Biochemist: A tryptophan in a loop is the landmark of this site on a Rhodospirillales ribosomal-protein-alanine N-acetyltransferase. The target reads: MEVDKKLFNVEALVGSSTIYTQLSEMHKICFGLSPKRRWSSNVFSSLFKAPGSVGFIALDLNGEAIGFLLARITIDEGELITLCVLPSARREGVATELFTEFKLLLKTPNRIFLEVSVDNTPAQKLYQSLGFSEVGRREGYYQSNNGKSDALILMYGL

Our 92-residue starting minibinder reads: MKEVFEKMLEMAKEVKENPEKYKGKELQLIVQDGDGLYLHLFIELADDEEEESEFSFIKFYPDKDGIRHVEIRFADDIDEIIEILEELIKEQ

Predicted starting complex, target first:
């Protein structure tokens, strides 16, 4: 038995009404969101309708979902829409494996972009550990309890 | 794009001016092209005061700097989604 054997598997997401509801609940848990701030099942349905949308889900050994990644692939680039790992499954390499599966769909050389709130330090650290670096900023992009906050634009690759 | 946002704004204003007509209904307008643009306006009015209405706007686009992104906006009410659409029109 290898010391670093994974306790989960990653599969491609296939869109369905059941999966959209599950993703909505996981998203709420992952980000500690109020009902009005979580992405609804309708938002997830809309994201899956967008051209080039792809998703991956991480399942534990019992088949329970513990994380997911949504992204969009165009000709030469990827856009990481969201990456969620349940608190109970963090620090087990789930985010890294989800991101690795997404990277395998891209042709090289390639760039992956994402946007993250300047106030979301844990997510920024996670993306930096995956190899992302800051390339830009959008002023006042996110709504917060204390007004608007900026979005950092991060890039992976090249 | 301005014409698309203006059509979306017309739809949102129609809902605001006629809430009983759209009570318990959902309205969507989706626009996409072959270059990765995807615009989706979603409006759903609750049947009664105990249910939640939903107002959202999704935009995927390459911006002028070549950096692609998704914009997902939520509104608490119809007035806020109208403000978002008016902002988008001014940016055109």
């Amino acid at each position: 038995m290898e010391v670093d054997k994974k306790l989960f598997n990653v599969e491609a997401l296939v869109g369905s009404s059941t999966i959209y509801t599950q993703l909505s609940e996981m998203h709420k848990i992952c980000f500690g969101l109020s009902p009005k701030r979580r992405w609804s099942s309708n938002v997830f349905s809309s994201l899956f309708k967008a051209p080039g949308s792809v998703g991956f889900i991480a399942l534990d050994l019992n088949g329970e979902a513990i994380g997911f990644l949504l992204a969009r692939i165009t000709i030469d680039e990827g856009e990481l829409i969201t990456l969620c790992v349940l608190p109970s499954a963090r620090r087990e390499g789930v985010a890294t494996e989800l991101f690795t599966e997404f990277k395998l769909l891209l042709k090289t050389p390639n760039r992956i972009f994402l946007e993250v709130s300047v106030d979301n330090t844990p997510a920024q650290k996670l993306y930096q550990s995956l190899g992302f670096s800051e390339v830009g900023r959008r002023e006042g992009y996110y709504q917060s309890n204390n007004g608007k906050s900026d979005a950092l634009i991060l890039m992976y690759g090249l | 794009m301005k014409e698309v946002f203006e059509k979306m704004l017309e739809m949102a204003k129609e809902v605001k001016e006629n809430p009983e007509k759209y009570k318990g209904k959902e309205l969507q307008l989706i626009v996409q092209d072959g270059d990765g643009l995807y615009l989706h306006l979603f409006i759903e009015l609750a049947d009664d005061e105990e249910e939640e209405s939903e107002f959202s706007f999704i935009k995927f686009y390459p911006d002028k700097d070549g950096i692609r992104h998704v914009e997902i906006r939520f509104a608490d009410d119809i007035d806020e989604i109208i403000e978002i659409l008016e902002e988008l029109i001014k940016e055109q």

Structural biologist: Every structure and outcome here is a computed prediction, not a laboratory measurement.

Biochemist: Binder His40 hydrogen-bonds to target Ser46, Glu44 grazes target Asn42, and Ile72 rests on target Trp39 and Leu47. Could H40R+E44R+I72M boost predicted avidity?

Structural biologist: No, it is predicted to reduce binding. No reliable pose emerges, so the culprit is unclear, though two added arginines may suit this basic site poorly.

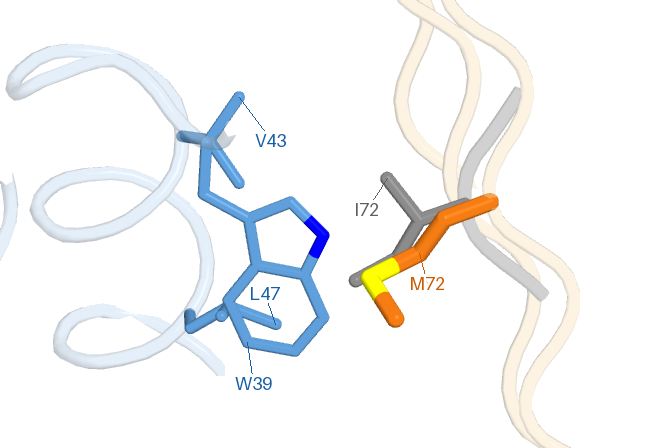
I72M beside target Trp39, Val43 and Leu47, with the old side chain gray, the new orange and the target blue. These views use one predicted model apiece and draw its polar contacts as dashes; some don't hold up in repeat predictions, and the text doesn't count them.

Biochemist: Binder Gln28 and Gln32 brush target Lys49 and Pro51, respectively, while Glu54 hydrogen-bonds to target Ser40 and Asn42. After Q28S+Q32H+E54D, is it predicted to bind more or less avidly?

Structural biologist: More avidly, by the prediction, making this the current lead. Binder His32 packs against the proline, the shorter Asp54 keeps both hydrogen bonds, and Ser28 makes no lasting contact. The ring packing may help, but its share isn't isolated.

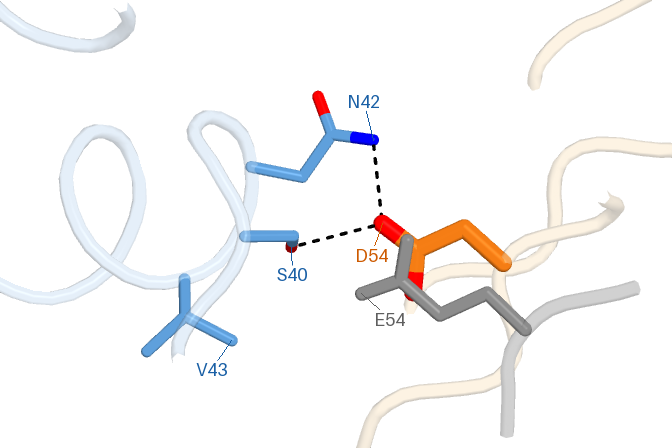
E54D with target Ser40, Asn42 and Val43.

Biochemist: Binder Leu37 skims target Arg72, and Gly66 skims target Glu77. If I introduce L37D+G66R, does computed binding go down?

Structural biologist: Yes, it is predicted to drop sharply, with no dependable pose. Those slight contacts don't explain it; losing a leucine or a flexible glycine might disturb the binder's fold.

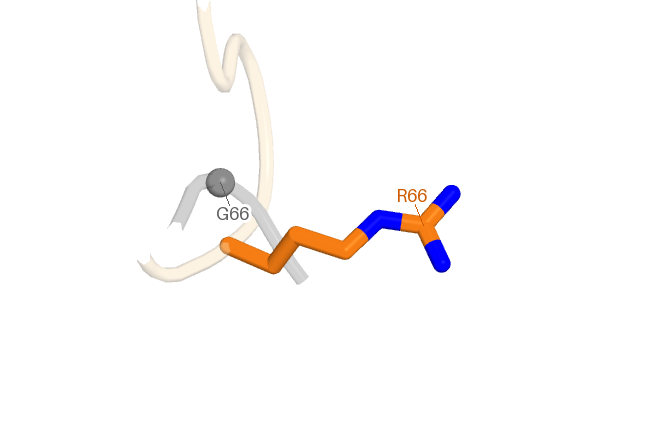
G66R, with no target residue near enough to draw.

Biochemist: Binder Ile67 grazes target Arg138, while Arg68 hydrogen-bonds to target Thr74 and lies against Glu79. I need to at least match the current lead. Does I67V+R68V clear that bar?

Structural biologist: No, it falls short in the prediction. Binder Val67 finds target Phe113, but Val68 hardly reaches its neighbours. A short hydrocarbon probably cannot replace arginine at this polar, acidic patch.

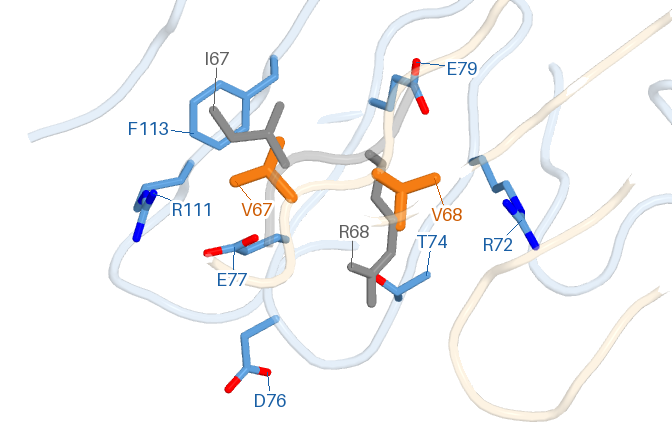
R68V and I67V near target Thr74, Glu79 and Phe113.

Biochemist: Binder Phe60 nestles among target Leu47, Ala50, Arg72 and Ile81, and Asp63 salt-bridges to target Arg138. Could F60Y+D63N strengthen modelled binding?

Structural biologist: No, it is expected to weaken it, and the pose is uncertain. Burying a hydroxyl among mostly greasy neighbours could be costly, as could neutralizing the aspartate.

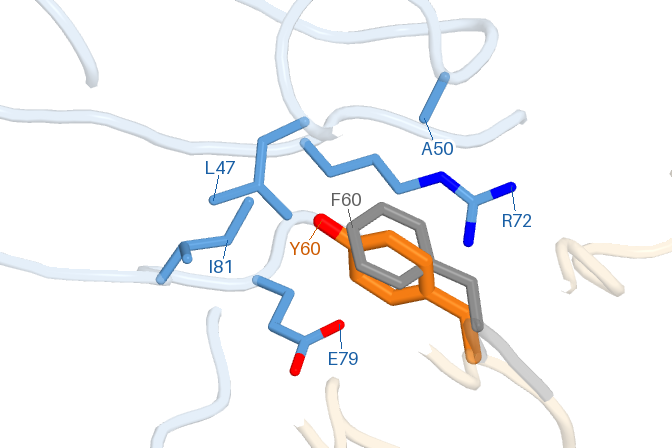
F60Y amid target Leu47, Ala50, Arg72 and Ile81.

Biochemist: Binder Val70 leans on target Glu79 and makes backbone hydrogen bonds to it and target Tyr141. Pairing it with that Phe60 mutation, is F60Y+V70W predicted to be more or less avid?

Structural biologist: Much less, it seems, with no convincing pose. Tyrosine is common to both setbacks, and tryptophan may add crowding, but neither is tested alone.

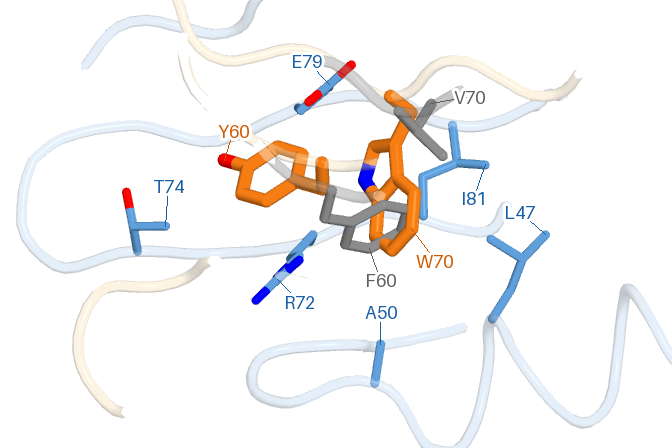
V70W and F60Y near target Leu47, Glu79 and Ile81.

Biochemist: Binder Tyr38 hydrogen-bonds to target Ser46 and covers Lys49, Ala50 and Pro51. Ser53 has no stable partner, and Glu71 brushes target Tyr141. With Y38F+S53D+E71D, is binding expected to go down?

Structural biologist: Yes, the predicted drop is steep. Without a trustworthy pose, I can't apportion it among the three.

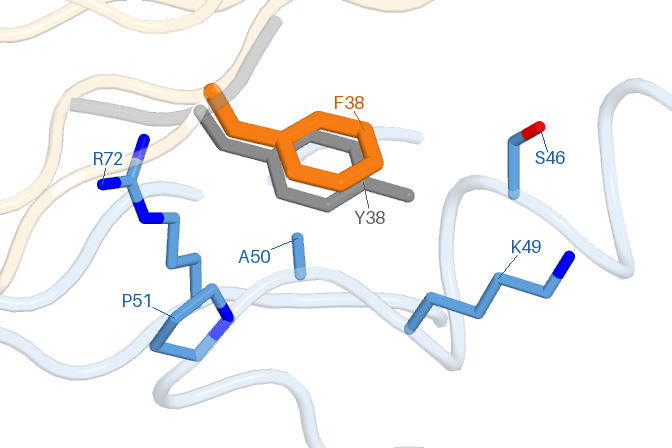
Y38F beside target Ser46, Lys49, Ala50 and Pro51.

Biochemist: Binder Glu14 and Lys59 make no lasting target contact, and Val70 still leans on target Glu79. Does E14D+K59M+V70F at least equal the current lead?

Structural biologist: Yes, it is predicted to surpass it, and we carry it forward. Binder Phe70 packs against target Trp39, Leu47 and Ile81, while Asp14 and Met59 stay out of contact. Filling that hydrophobic pocket plausibly drives the gain, though the other mutations could contribute.

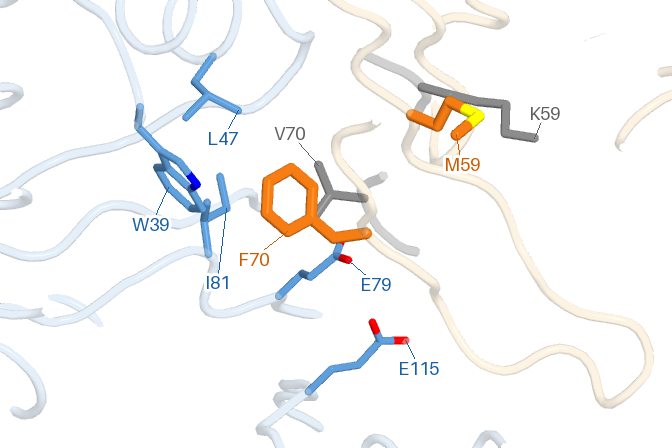
V70F and K59M, with target Trp39, Leu47 and Ile81.

Biochemist: Binder Glu71 only brushes target Tyr141, and Arg73 has no steady partner. Could E71D+R73Y boost computed avidity?

Structural biologist: Yes, it likely does, and this becomes the current lead. Binder Asp71 salt-bridges to target Arg138 and hydrogen-bonds to Tyr141, despite nearby Glu115. Tyr73 stays unengaged, and binder Asp63 loses its bridge to that arginine. The shorter acid seems well placed here, so E71D isn't harmful in every combination.

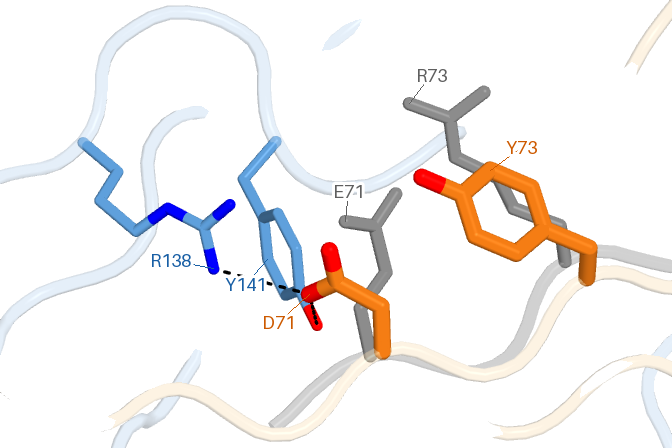
E71D and R73Y, with target Arg138 and Tyr141.

Biochemist: Binder Ser56 grazes target Val43, and Phe70 fills the pocket by target Trp39. After S56G+F70P, is modelled binding more or less avid?

Structural biologist: Far less, it seems. Binder Pro70 keeps a backbone hydrogen bond to target Tyr141 but loses the pocket packing, and Gly56 loses touch. Both residues also tend to destabilize strands, which may compound the loss.

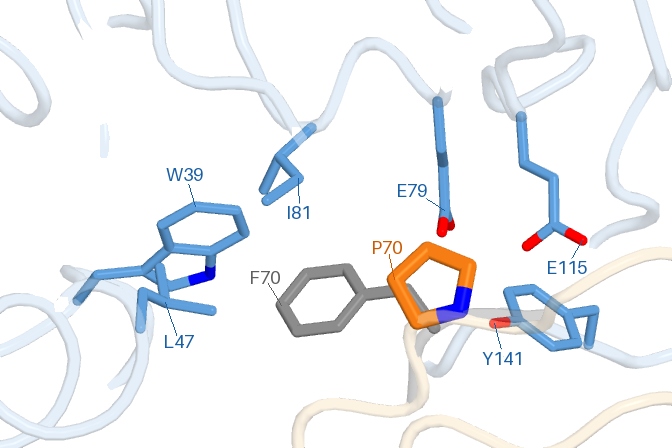
F70P near target Trp39, Leu47, Ile81 and Tyr141.

Biochemist: Binder Ile58 rests on target Val43, and Phe74 on target Arg37 and Trp39. If I introduce I58W+F74Q, is binding expected to go down?

Structural biologist: Yes, heavily, by the prediction. Binder Trp58 reaches target Ser46, Leu47 and Ala50, and Gln74 touches target Trp39 and Val43. But binder Tyr38 loses its hydrogen bonds to the serine, and His32 leaves target Pro51. The bulky indole may displace its neighbours, and glutamine probably covers tryptophan less well.

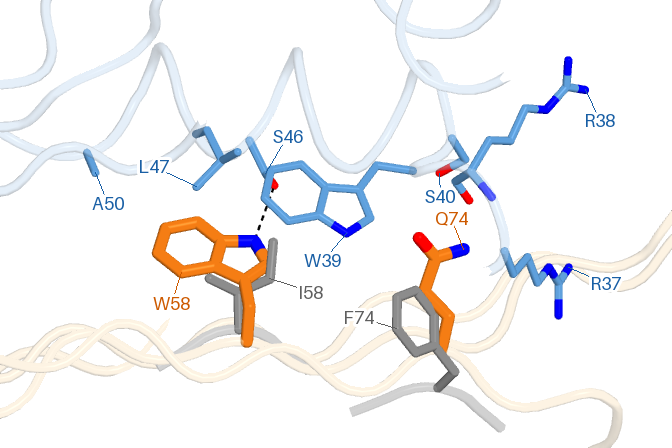
F74Q and I58W, with target Arg37, Trp39, Ser46 and Leu47.

Biochemist: Binder Gly36 makes a backbone hydrogen bond to target Arg72, Asp54 bonds to target Asn42, and Arg68 lies against target Thr74. Does G36Y+D54S+R68Y clear the bar?

Structural biologist: No, it is expected to fall far short. Binder Tyr36 and Ser54 have no stable contacts, and Tyr68 merely skims target Arg72. Three anchors go together, so the cost may be shared.

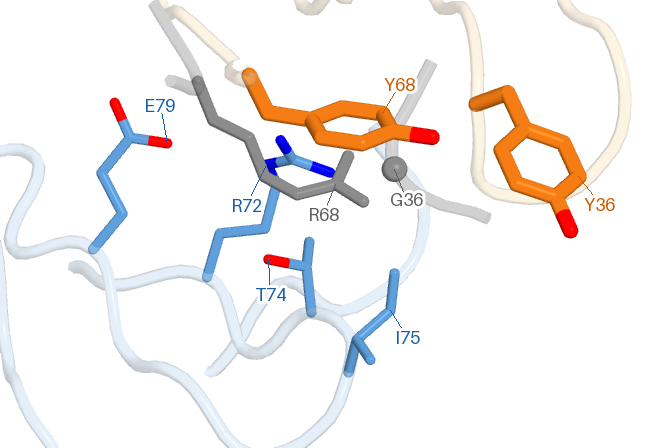
R68Y and G36Y near target Arg72, Thr74, Ile75 and Glu79.

Biochemist: Binder Tyr38 bonds to target Ser46 and covers Lys49 through Pro51, while Asp47 and Phe55 lack steady target contacts. Could Y38F+D47E+F55I boost predicted avidity?

Structural biologist: Yes, it likely does, giving a new current lead. Binder Phe38 keeps the packing on Lys49 through Pro51, so the hydroxyl looks dispensable. Binder Asp35 gains hydrogen bonds to target Arg72 and Ile75. Glu47 and Ile55 remain out of contact, so any effect of theirs is probably indirect. Of the earlier Y38F+S53D+E71D trio, only S53D hasn't appeared in an improvement, which makes it a suspect, though the backgrounds differ.

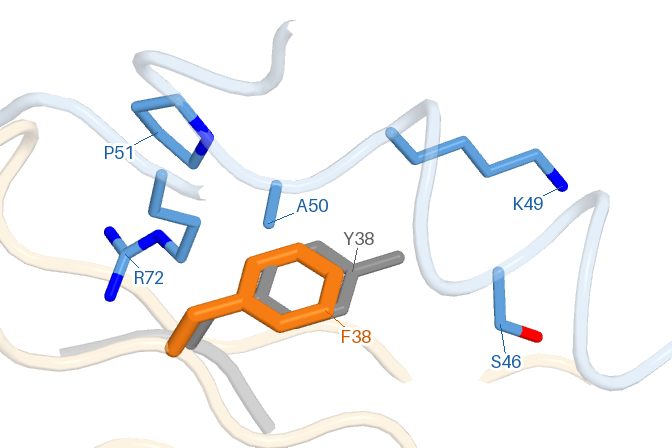
Y38F beside target Ser46, Lys49, Ala50 and Pro51.

Biochemist: Binder Arg68 now salt-bridges to target Glu79, Asp71 to target Arg138, and Phe74 covers target Arg37 through Trp39. Is R68M+D71Y+F74D predicted to be more or less avid?

Structural biologist: Much less, it seems. Both bridges vanish: binder Met68 hardly touches anything, and Tyr71 just packs on target Tyr141. Binder Asp74 hydrogen-bonds to target Ser40, apparently poor compensation for the lost charge pairs and aromatic cover.

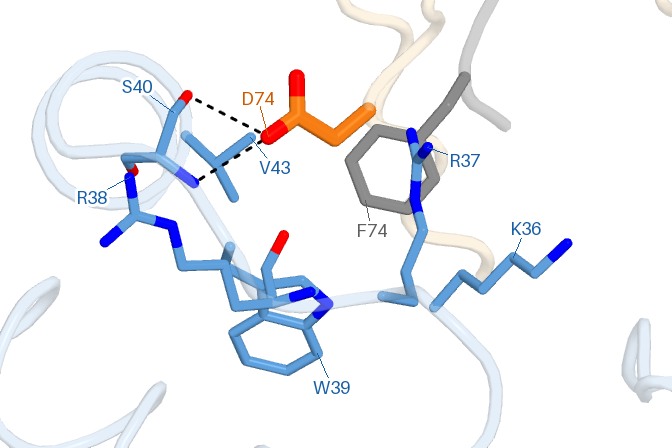
F74D near target Arg37, Arg38, Trp39 and Ser40.

Biochemist: Binder Ser28 has no lasting contact, and Ser56 grazes target Val43. With S28Q+S56N, does computed binding go down?

Structural biologist: No, it is predicted to hold about steady, and the current lead stays. Binder Gln28 hydrogen-bonds to target Lys49 and Asn56 packs on the valine, but binder Arg68 loses its salt bridge. The changes may offset each other.

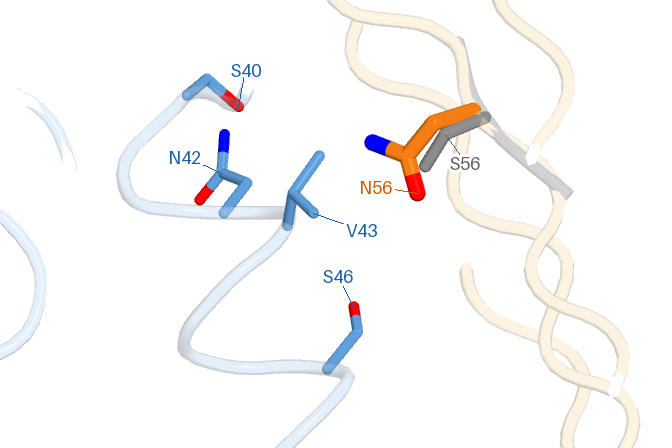
S56N near target Ser40, Asn42, Val43 and Ser46.

Biochemist: Binder Phe70 occupies the pocket, Asp71 holds target Arg138 and Tyr141, and Ile72 rests on target Val43. Does F70P+D71F+I72P match the current lead?

Structural biologist: No, the prediction falls far short. Binder Pro70 leaves the pocket, Phe71 trades the salt bridge for packing on target Glu115, Tyr141 and Ile153, and Pro72 makes a backbone bond to that tyrosine. Two prolines probably distort the strand.

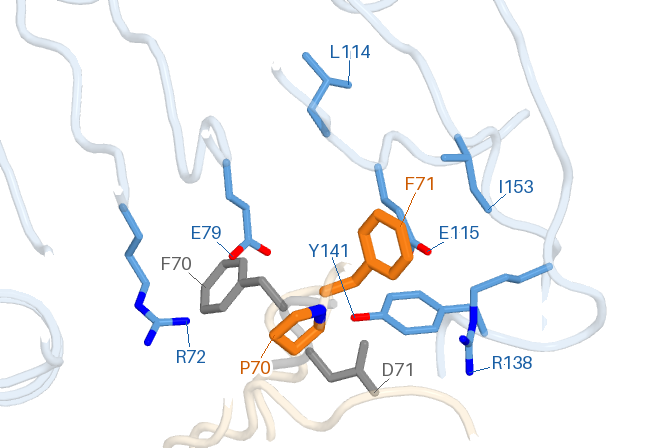
D71F and F70P, with the old binder overlaid on the new pose, near target Glu115, Arg138, Tyr141 and Ile153.

Biochemist: Which design is best overall?

Structural biologist: The one completed by Y38F+D47E+F55I, which retains Q28S+Q32H+E54D, E14D+K59M+V70F and E71D+R73Y. Its interface is confidently modelled, and it is predicted to bind far better than the start: MKEVFEKMLEMAKDVKENPEKYKGKELSLIVHDGDGLFLHLFIELAEDEEEESDISFIMFYPDKDGIRHFDIYFADDIDEIIEILEELIKEQ

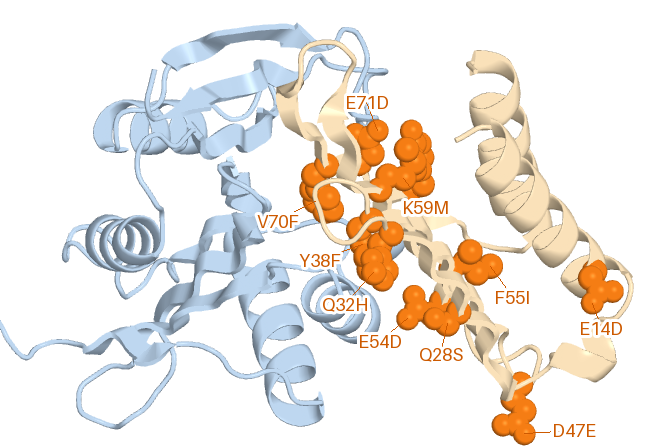
The final complex, target pale blue and binder pale orange, with side chains that differ from the start as orange spheres.

Biochemist: So what does this target want?

Structural biologist: The predictions favor a hydrophobic centre: binder Phe60 and Phe70, flanked by Ile58, Ile72 and Phe74, covering target Trp39, Val43, Leu47 and Ile81. Rings at binder positions 32 and 38 suit target Pro51.

Around that, they favor matched polar partners: binder Arg68 for target Thr74 and Glu79, Asp71 for target Arg138 and Tyr141, Asp54 for target Ser40 and Asn42, His40 for target Ser46, and Gly36's backbone for target Arg72.

With the caution that these mutations always come in groups, the predictions favor avoiding prolines in the strand through binder position 70, tyrosine at 60, tryptophan at 58 or 70, polar replacements at 74, and removal of the charges at 68 and 71.